Researcher: A tryptophan on a loop, beside a set of strands, marks the site on our target, a bacterial YdhG-like domain-containing protein.

The target sequence is MRKLILATDPDIVEEMKWGDTPVWSRDGIICTGESYKKVVKLTFAKGASLKDPASLFNSSLDGNVRRAIDIHDGEEVDESAFKALIREAIALNSAGKSKPSKK

The starting design, a 70-residue helical minibinder, is ESIEDYVERDPELRRVYEERRRTFSELLDAFFAVYDNPNASDKQRRRVYNLYMRWRYLRRRIREIVKRLQ

This is the structural model for those sequences.
């Protein structure tokens, strides 16, 4: 999952918080990762505000702002849909960092 | 054996493990509230640090319990 996130946009920055928690950002936070024995959890800080036409979010669905993708051992993620979701998060961050888009 | 195998068998470890997970969820919420927010208060930023310290303590507790179970 780390490689797929970083492949989406060359300006994505990875930082390790709290020793072993990856945080990915581009003009603001995108998501965090948690690794468990049988599941990887990706938590999108602004997930409630992201368009998710492929219904990738499957966890933390009752959150006001965040959403999560739990990827169980042996499951595959739709790479094209996942990259589109990352791009939605980046676009939302960019709009919030600068004046709303003129276009 | 994994930590999850020990959690299945030991109620004390299970409680502490679940408390750590809950604490991490609170840590993420607090962190997201301050990460891109120039208006975040000192209290909000201190809450992130306090939750991180609590989470670290619970991780240490878990390691200690697992060591006793081995």
């Amino acid at each position: 999952m780390r490689k797929l996130i970083l492949a989406t946009d060359p300006d994505i920055v990875e930082e390790m918080k709290w020793g072993d928690t990856p945080v990915w950002s581009r003009d603001g936070i995108i998501c965090t990762g948690e690794s468990y024995k049988k599941v990887v959890k990706l938590t999108f800080a602004k997930g409630a505000s992201l368009k998710d036409p492929a219904s990738l979010f499957n966890s933390s669905l009752d959150g006001n702002v965040r959403r999560a993708i739990d990827i169980h051992d042996g499951e595959e993620v739709d790479e094209s849909a996942f990259k589109a979701l990352i791009r939605e998060a980046i676009a939302l961050n960019s709009a919030g960092k600068s004046k709303p888009s003129k276009k | 054996e994994s930590i999850e195998d020990y959690v299945e068998r030991d109620p004390e470890l299970r409680r502490v493990y679940e408390e750590r997970r809950r604490t991490f969820s609170e840590l993420l919420d607090a962190f997201f509230a301050v990460y891109d927010n120039p208006n975040a208060s000192d209290k909000q930023r201190r809450r992130v640090y306090n939750l991180y310290m609590r989470w670290r303590y619970l991780r240490r507790r878990i390691r200690e319990i697992v060591k006793r179970l081995q």

Modeller: That tryptophan is the target's W18, and the binder's second and third helices lie against it. Every structure here is modelled, so each effect on binding is a prediction, not a measurement.

Researcher: What does V48Y, in the binder's third helix, do?

Modeller: It is computed to be favorable and becomes the incumbent, the design that further mutations build on. Valine has no lasting contact with the target, whereas tyrosine rests against the target's W18 and hydrogen-bonds to it. That added reach seems to outweigh hydrogen bonds lost elsewhere, to target K37 and I29.

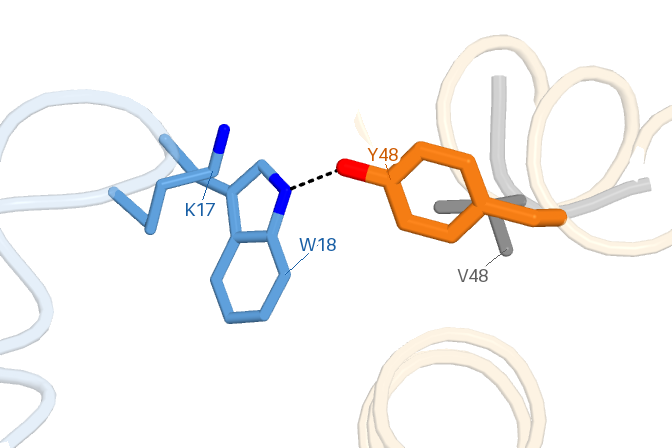
V48Y beside target K17 and W18, with the old side chain gray, the new one orange and target residues blue. Dashes in these pictures mark polar contacts in a single prediction; the description keeps to bonds found in a majority of the models.

Researcher: How about R21I with F32Y, both in the second helix?

Modeller: That candidate is computed to be unfavorable. Isoleucine loses the arginine's contact with target Y36. Tyrosine keeps the phenylalanine's place against target I29, T32, T43, A45 and R66, adding a hydrogen bond to T32. Burying a hydroxyl may cost more than that bond repays, but either mutation could be responsible.

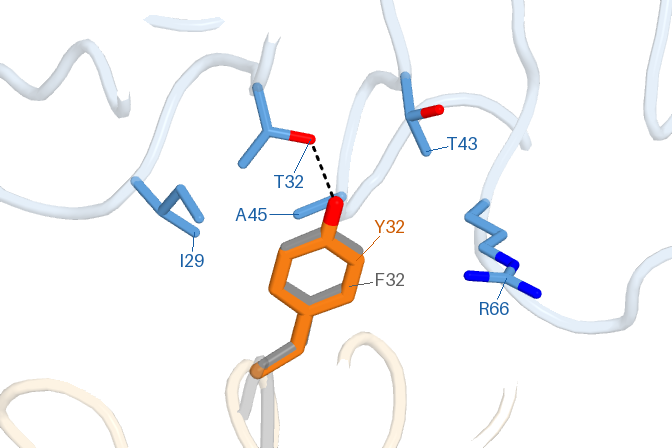
F32Y among target I29, T32, T43, A45 and R66.

Researcher: And F24H, in the same helix?

Modeller: It is computed to be unfavorable too. Phenylalanine lies across target W18, T21 and E34, while histidine holds only E34, now with a hydrogen bond. The polar contact apparently fails to replace the lost packing.

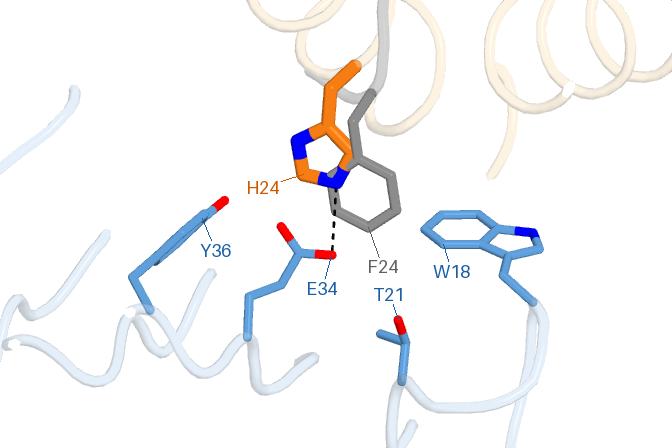
F24H with target W18, T21, E34 and Y36.

Researcher: What about E4D in the first helix and D29E in the second?

Modeller: The pair is computed to be unfavorable, though both charges are preserved. The shorter D4 loses a hydrogen bond to the backbone of target K37 and only grazes that residue. E29 keeps the salt bridge to target R66, but the binder's S25 stops hydrogen-bonding to that arginine. Length seems to matter at one or both positions.

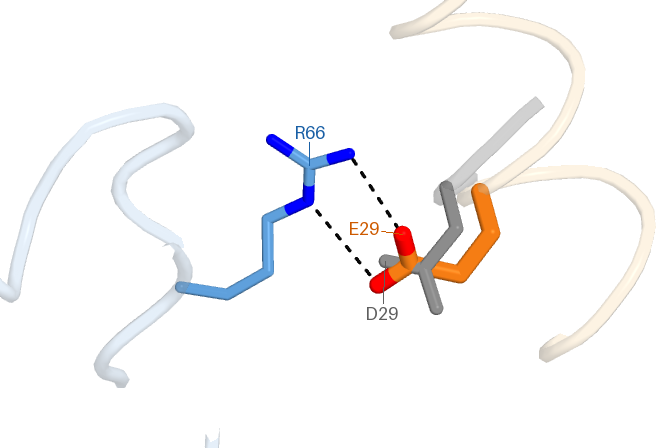
D29E next to target R66.

Researcher: Suppose the second helix takes R21V, S25E and L28H.

Modeller: The computed effect is neutral, so the incumbent stays. V21 lets go of target Y36, and E25 gives up the serine's hydrogen bonds to target R66. H28 keeps the leucine's packing against target W18 and T43 and adds hydrogen bonds to T32 and E34. Gains and losses may cancel.

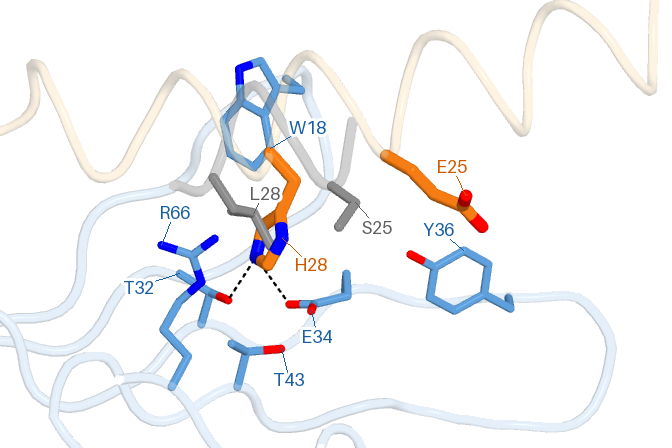
L28H and S25E with target W18, T32, E34, Y36, T43 and R66.

Researcher: What happens with F31E and F32Y, late in that helix?

Modeller: They are computed to be strongly unfavorable, and the binder can no longer be placed reliably. In the incumbent, F31 covers target K17, W18, V23 and I29, next to the patch under the binder's F32. A carboxylate on that largely nonpolar surface is a plausible cause, though its effect is not isolated.

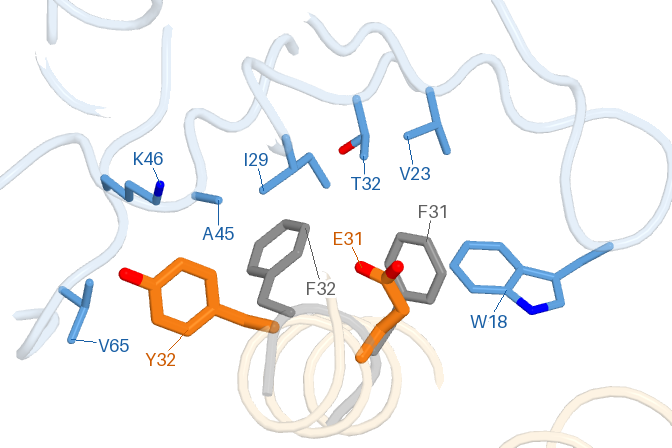
F32Y and F31E, laid onto the earlier design's pose, near target W18, V23, I29, T32 and A45.

Researcher: And D29E paired with F32H?

Modeller: This is also computed to be strongly unfavorable, with no dependable bound arrangement to read new contacts from. D29E appeared earlier with its salt bridge to target R66 intact, so suspicion falls on putting polar histidine where phenylalanine meets target I29 and A45. That remains an inference.

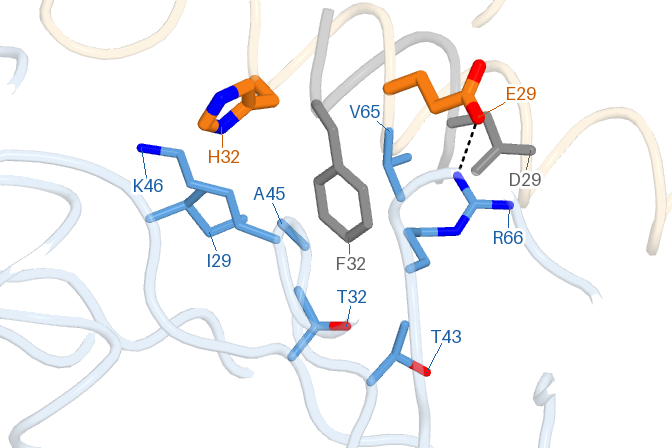
F32H and D29E with target I29, T32, T43, A45 and R66.

Researcher: Does R59K, in the third helix, change anything?

Modeller: It is computed to be neutral and is not kept. Arginine hydrogen-bonds to the backbone of target W18, while lysine finds no steady partner. That bond appears to contribute little here.

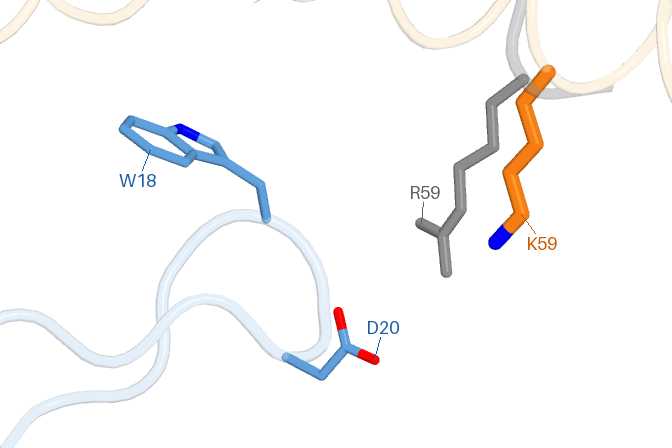
R59K near target W18 and D20.

Researcher: What of R59H with D36P, in the loop after the second helix?

Modeller: The combination is computed to be strongly unfavorable, leaving the binder's position uncertain. The incumbent's D36 forms a salt bridge with target K97, and its R59 bonds to the backbone of target W18. Since lysine is tolerated at 59, proline may be distorting the loop, but histidine cannot be cleared.

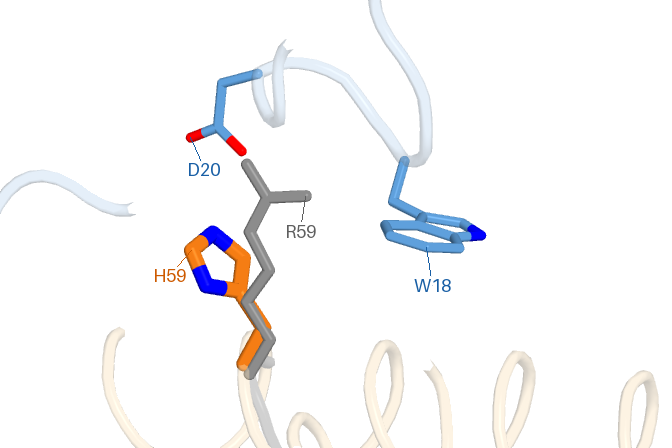
R59H, laid onto the earlier design's pose, near target W18 and D20.

Researcher: How do R21L, S25Q and F32M fare together?

Modeller: They are computed to be unfavorable. L21 still meets target Y36, and Q25 preserves the hydrogen bonds to target R66. Methionine, however, misses target T32 and T43, which the ring reached, and the binder's L28 also loses T43. A flexible chain may fill this patch less well than a flat ring.

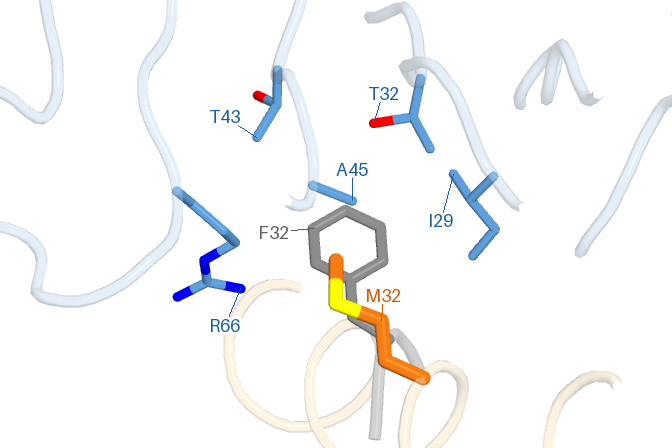
F32M among target I29, T32, T43, A45 and R66.

Researcher: Take R21Q and D29W, with W55Q in the third helix.

Modeller: That set is computed to be unfavorable. Q21 trades packing against target Y36 for a hydrogen bond. W29 leans on target V65 in place of the salt bridge to R66, and Q55 loses the tryptophan's contact with target W18. Either loss could explain the result.

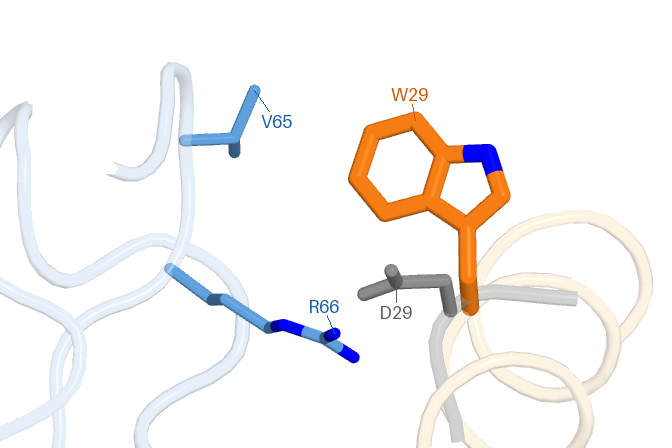
D29W beside target V65 and R66.

Researcher: And R21F with S25Q?

Modeller: This candidate is computed to be neutral, and the incumbent stands. Phenylalanine lies against target Y36 as arginine did. Glutamine keeps a hydrogen bond to target R66 and reaches E34, though the backbone bond to R66 goes. The new residues seem to do much the same jobs.

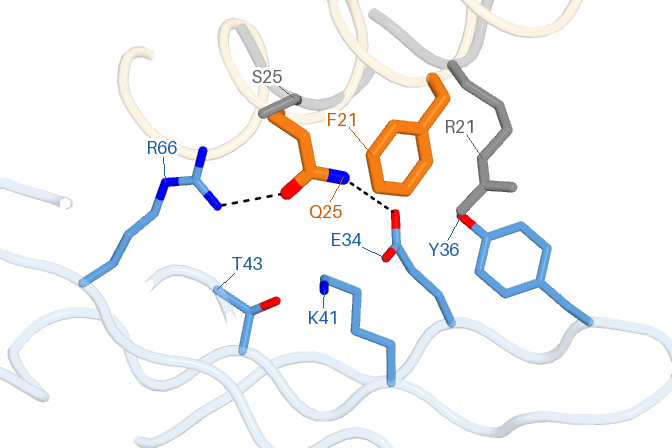
S25Q and R21F with target E34, Y36 and R66.

Researcher: What does K43S do in the third helix?

Modeller: Its computed effect is neutral, so it is not carried forward. Neither side chain makes lasting contact with the target, which fits that result.

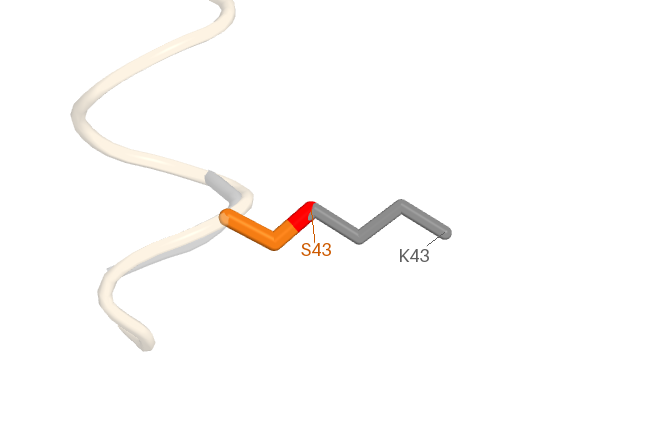
K43S, with no target residue close enough to be drawn.

Researcher: What about F24H combined with Y52E and W55R in the third helix?

Modeller: Together they are computed to be favorable and join V48Y in the incumbent. R55 exchanges packing against target W18 for a hydrogen bond to its backbone and a salt bridge with target D20. E52 touches target W18 as tyrosine did. H24 hydrogen-bonds to target E34, this time retaining the packing against W18 and T21. Since F24H alone is unfavorable, its companions seem to make the difference, perhaps through the new charge pair.

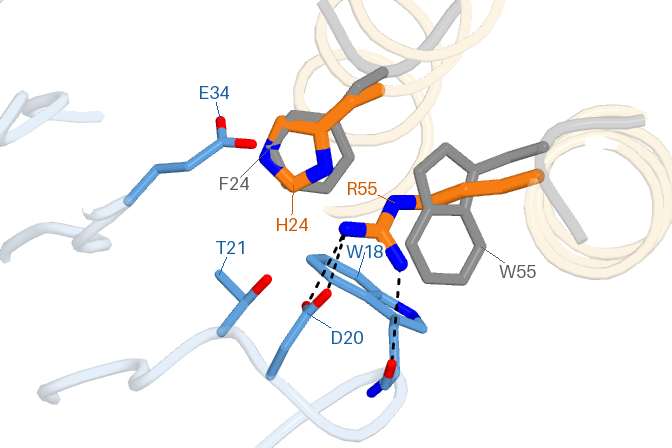
F24H and W55R with target W18, D20, T21 and E34.

Researcher: Back in the second helix, what about L28S?

Modeller: It is computed to be strongly unfavorable. Leucine sits against target W18, T32 and T43, and with serine no reliable complex emerges. Histidine was tolerated here alongside other mutations, so lost bulk is a likelier cause than polarity alone.

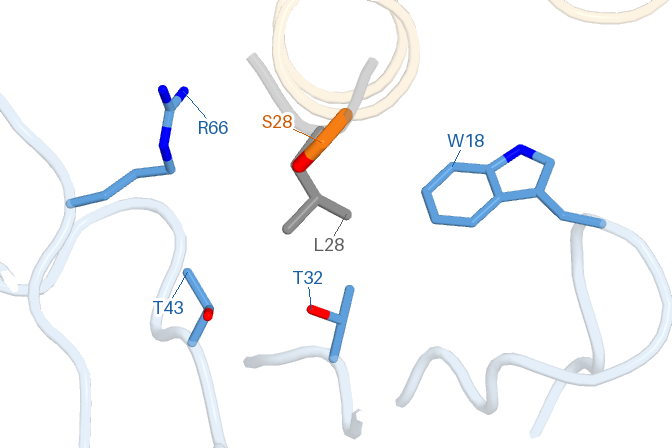
L28S with target W18, T32, T43 and R66.

Researcher: And F31V?

Modeller: Valine is computed to be unfavorable there. It keeps target W18 and I29 but falls short of K17 and V23, and the binder's F32 slips off target T43. Being nonpolar is apparently not enough without the ring's reach.

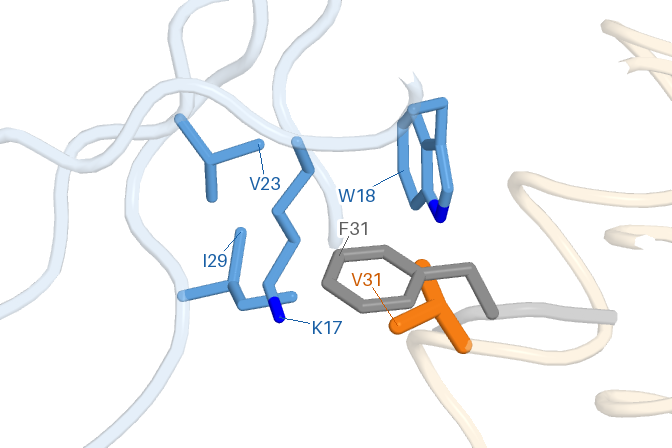
F31V against target K17, W18, V23 and I29.

Researcher: How does Y17W, in the second helix, do with R59K?

Modeller: The pair is computed to be favorable, and both enter the incumbent. Tyrosine only brushes target Y36, whereas the larger tryptophan settles against it, and the binder's E4 and R20 gain contacts with it too. K59 retains the salt bridge that arginine makes by now with target D20, but loses the bond to the W18 backbone. R59K alone was neutral in an earlier incumbent, which suggests that Y17W supplies the gain.

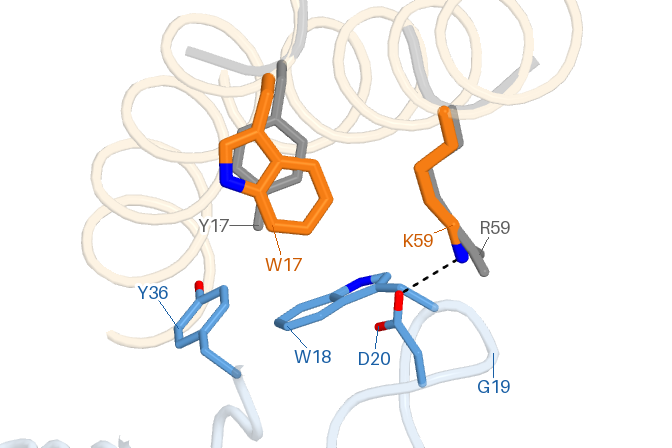
R59K and Y17W with target W18, G19, D20 and Y36.

Researcher: What does E4W do in the first helix?

Modeller: That mutation is computed to be unfavorable. Tryptophan still touches target Y36 and K37 but loses the glutamate's hydrogen bond to the K37 backbone. That lysine's salt bridge also shifts from the binder's D5 to its E8. E4D loses the same hydrogen bond, so glutamate's reach and carboxylate may both matter.

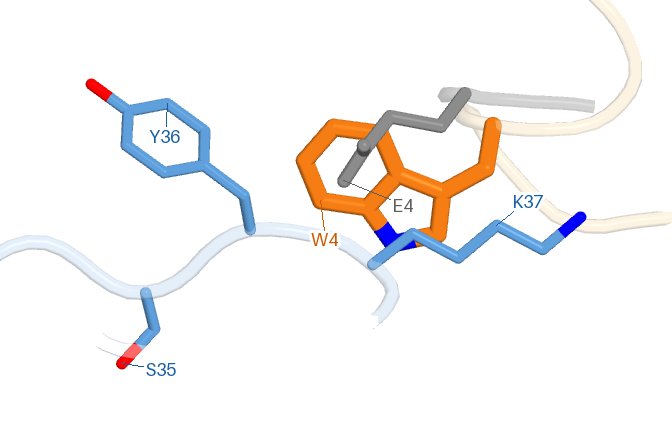
E4W beside target S35, Y36 and K37.

Researcher: Which design comes out best overall?

Modeller: The one carrying Y17W, F24H, V48Y, Y52E, W55R and R59K. It is computed to be far more favorable than the start, and its interface is predicted with confidence.

Its sequence is ESIEDYVERDPELRRVWEERRRTHSELLDAFFAVYDNPNASDKQRRRYYNLEMRRRYLKRRIREIVKRLQ

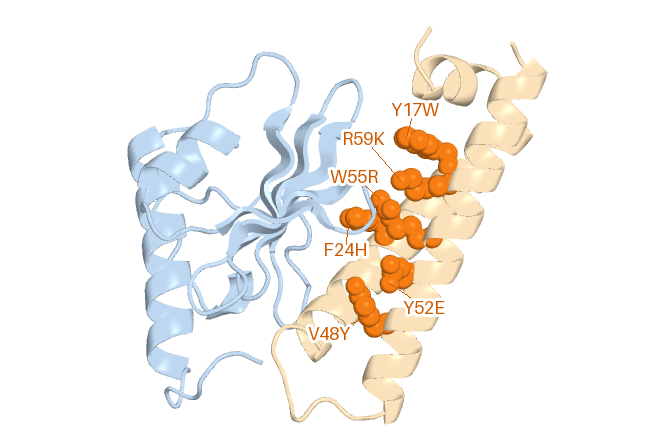
The whole final complex, with the target pale blue, the binder pale orange and side chains that differ from the start as orange spheres.

Researcher: So what does this target want from a binder?

Modeller: The predictions favor a bulky, mostly nonpolar core on the second helix: L28 against target W18, T32 and T43, F31 spanning target K17, W18, V23 and I29, and F32 over target I29, T32, T43 and A45. They also favor surrounding target W18, with the binder's Y48 both packing and hydrogen-bonding there. Histidine at binder position 24 is favored only in the company of E52 and R55.

Around that core, they favor matched partners: positive side chains at binder positions 55 and 59 for target D20, S25 and D29 for target R66, a large ring at 17 for target Y36, and glutamate at 4 for the backbone of target K37.

They argue against shrinking binder positions 28 or 31. Less certainly, because these mutations come only in combinations, they also disfavor a charge at 31, replacing the phenylalanine at 32, removing the acid at 29, or putting proline in the loop at 36.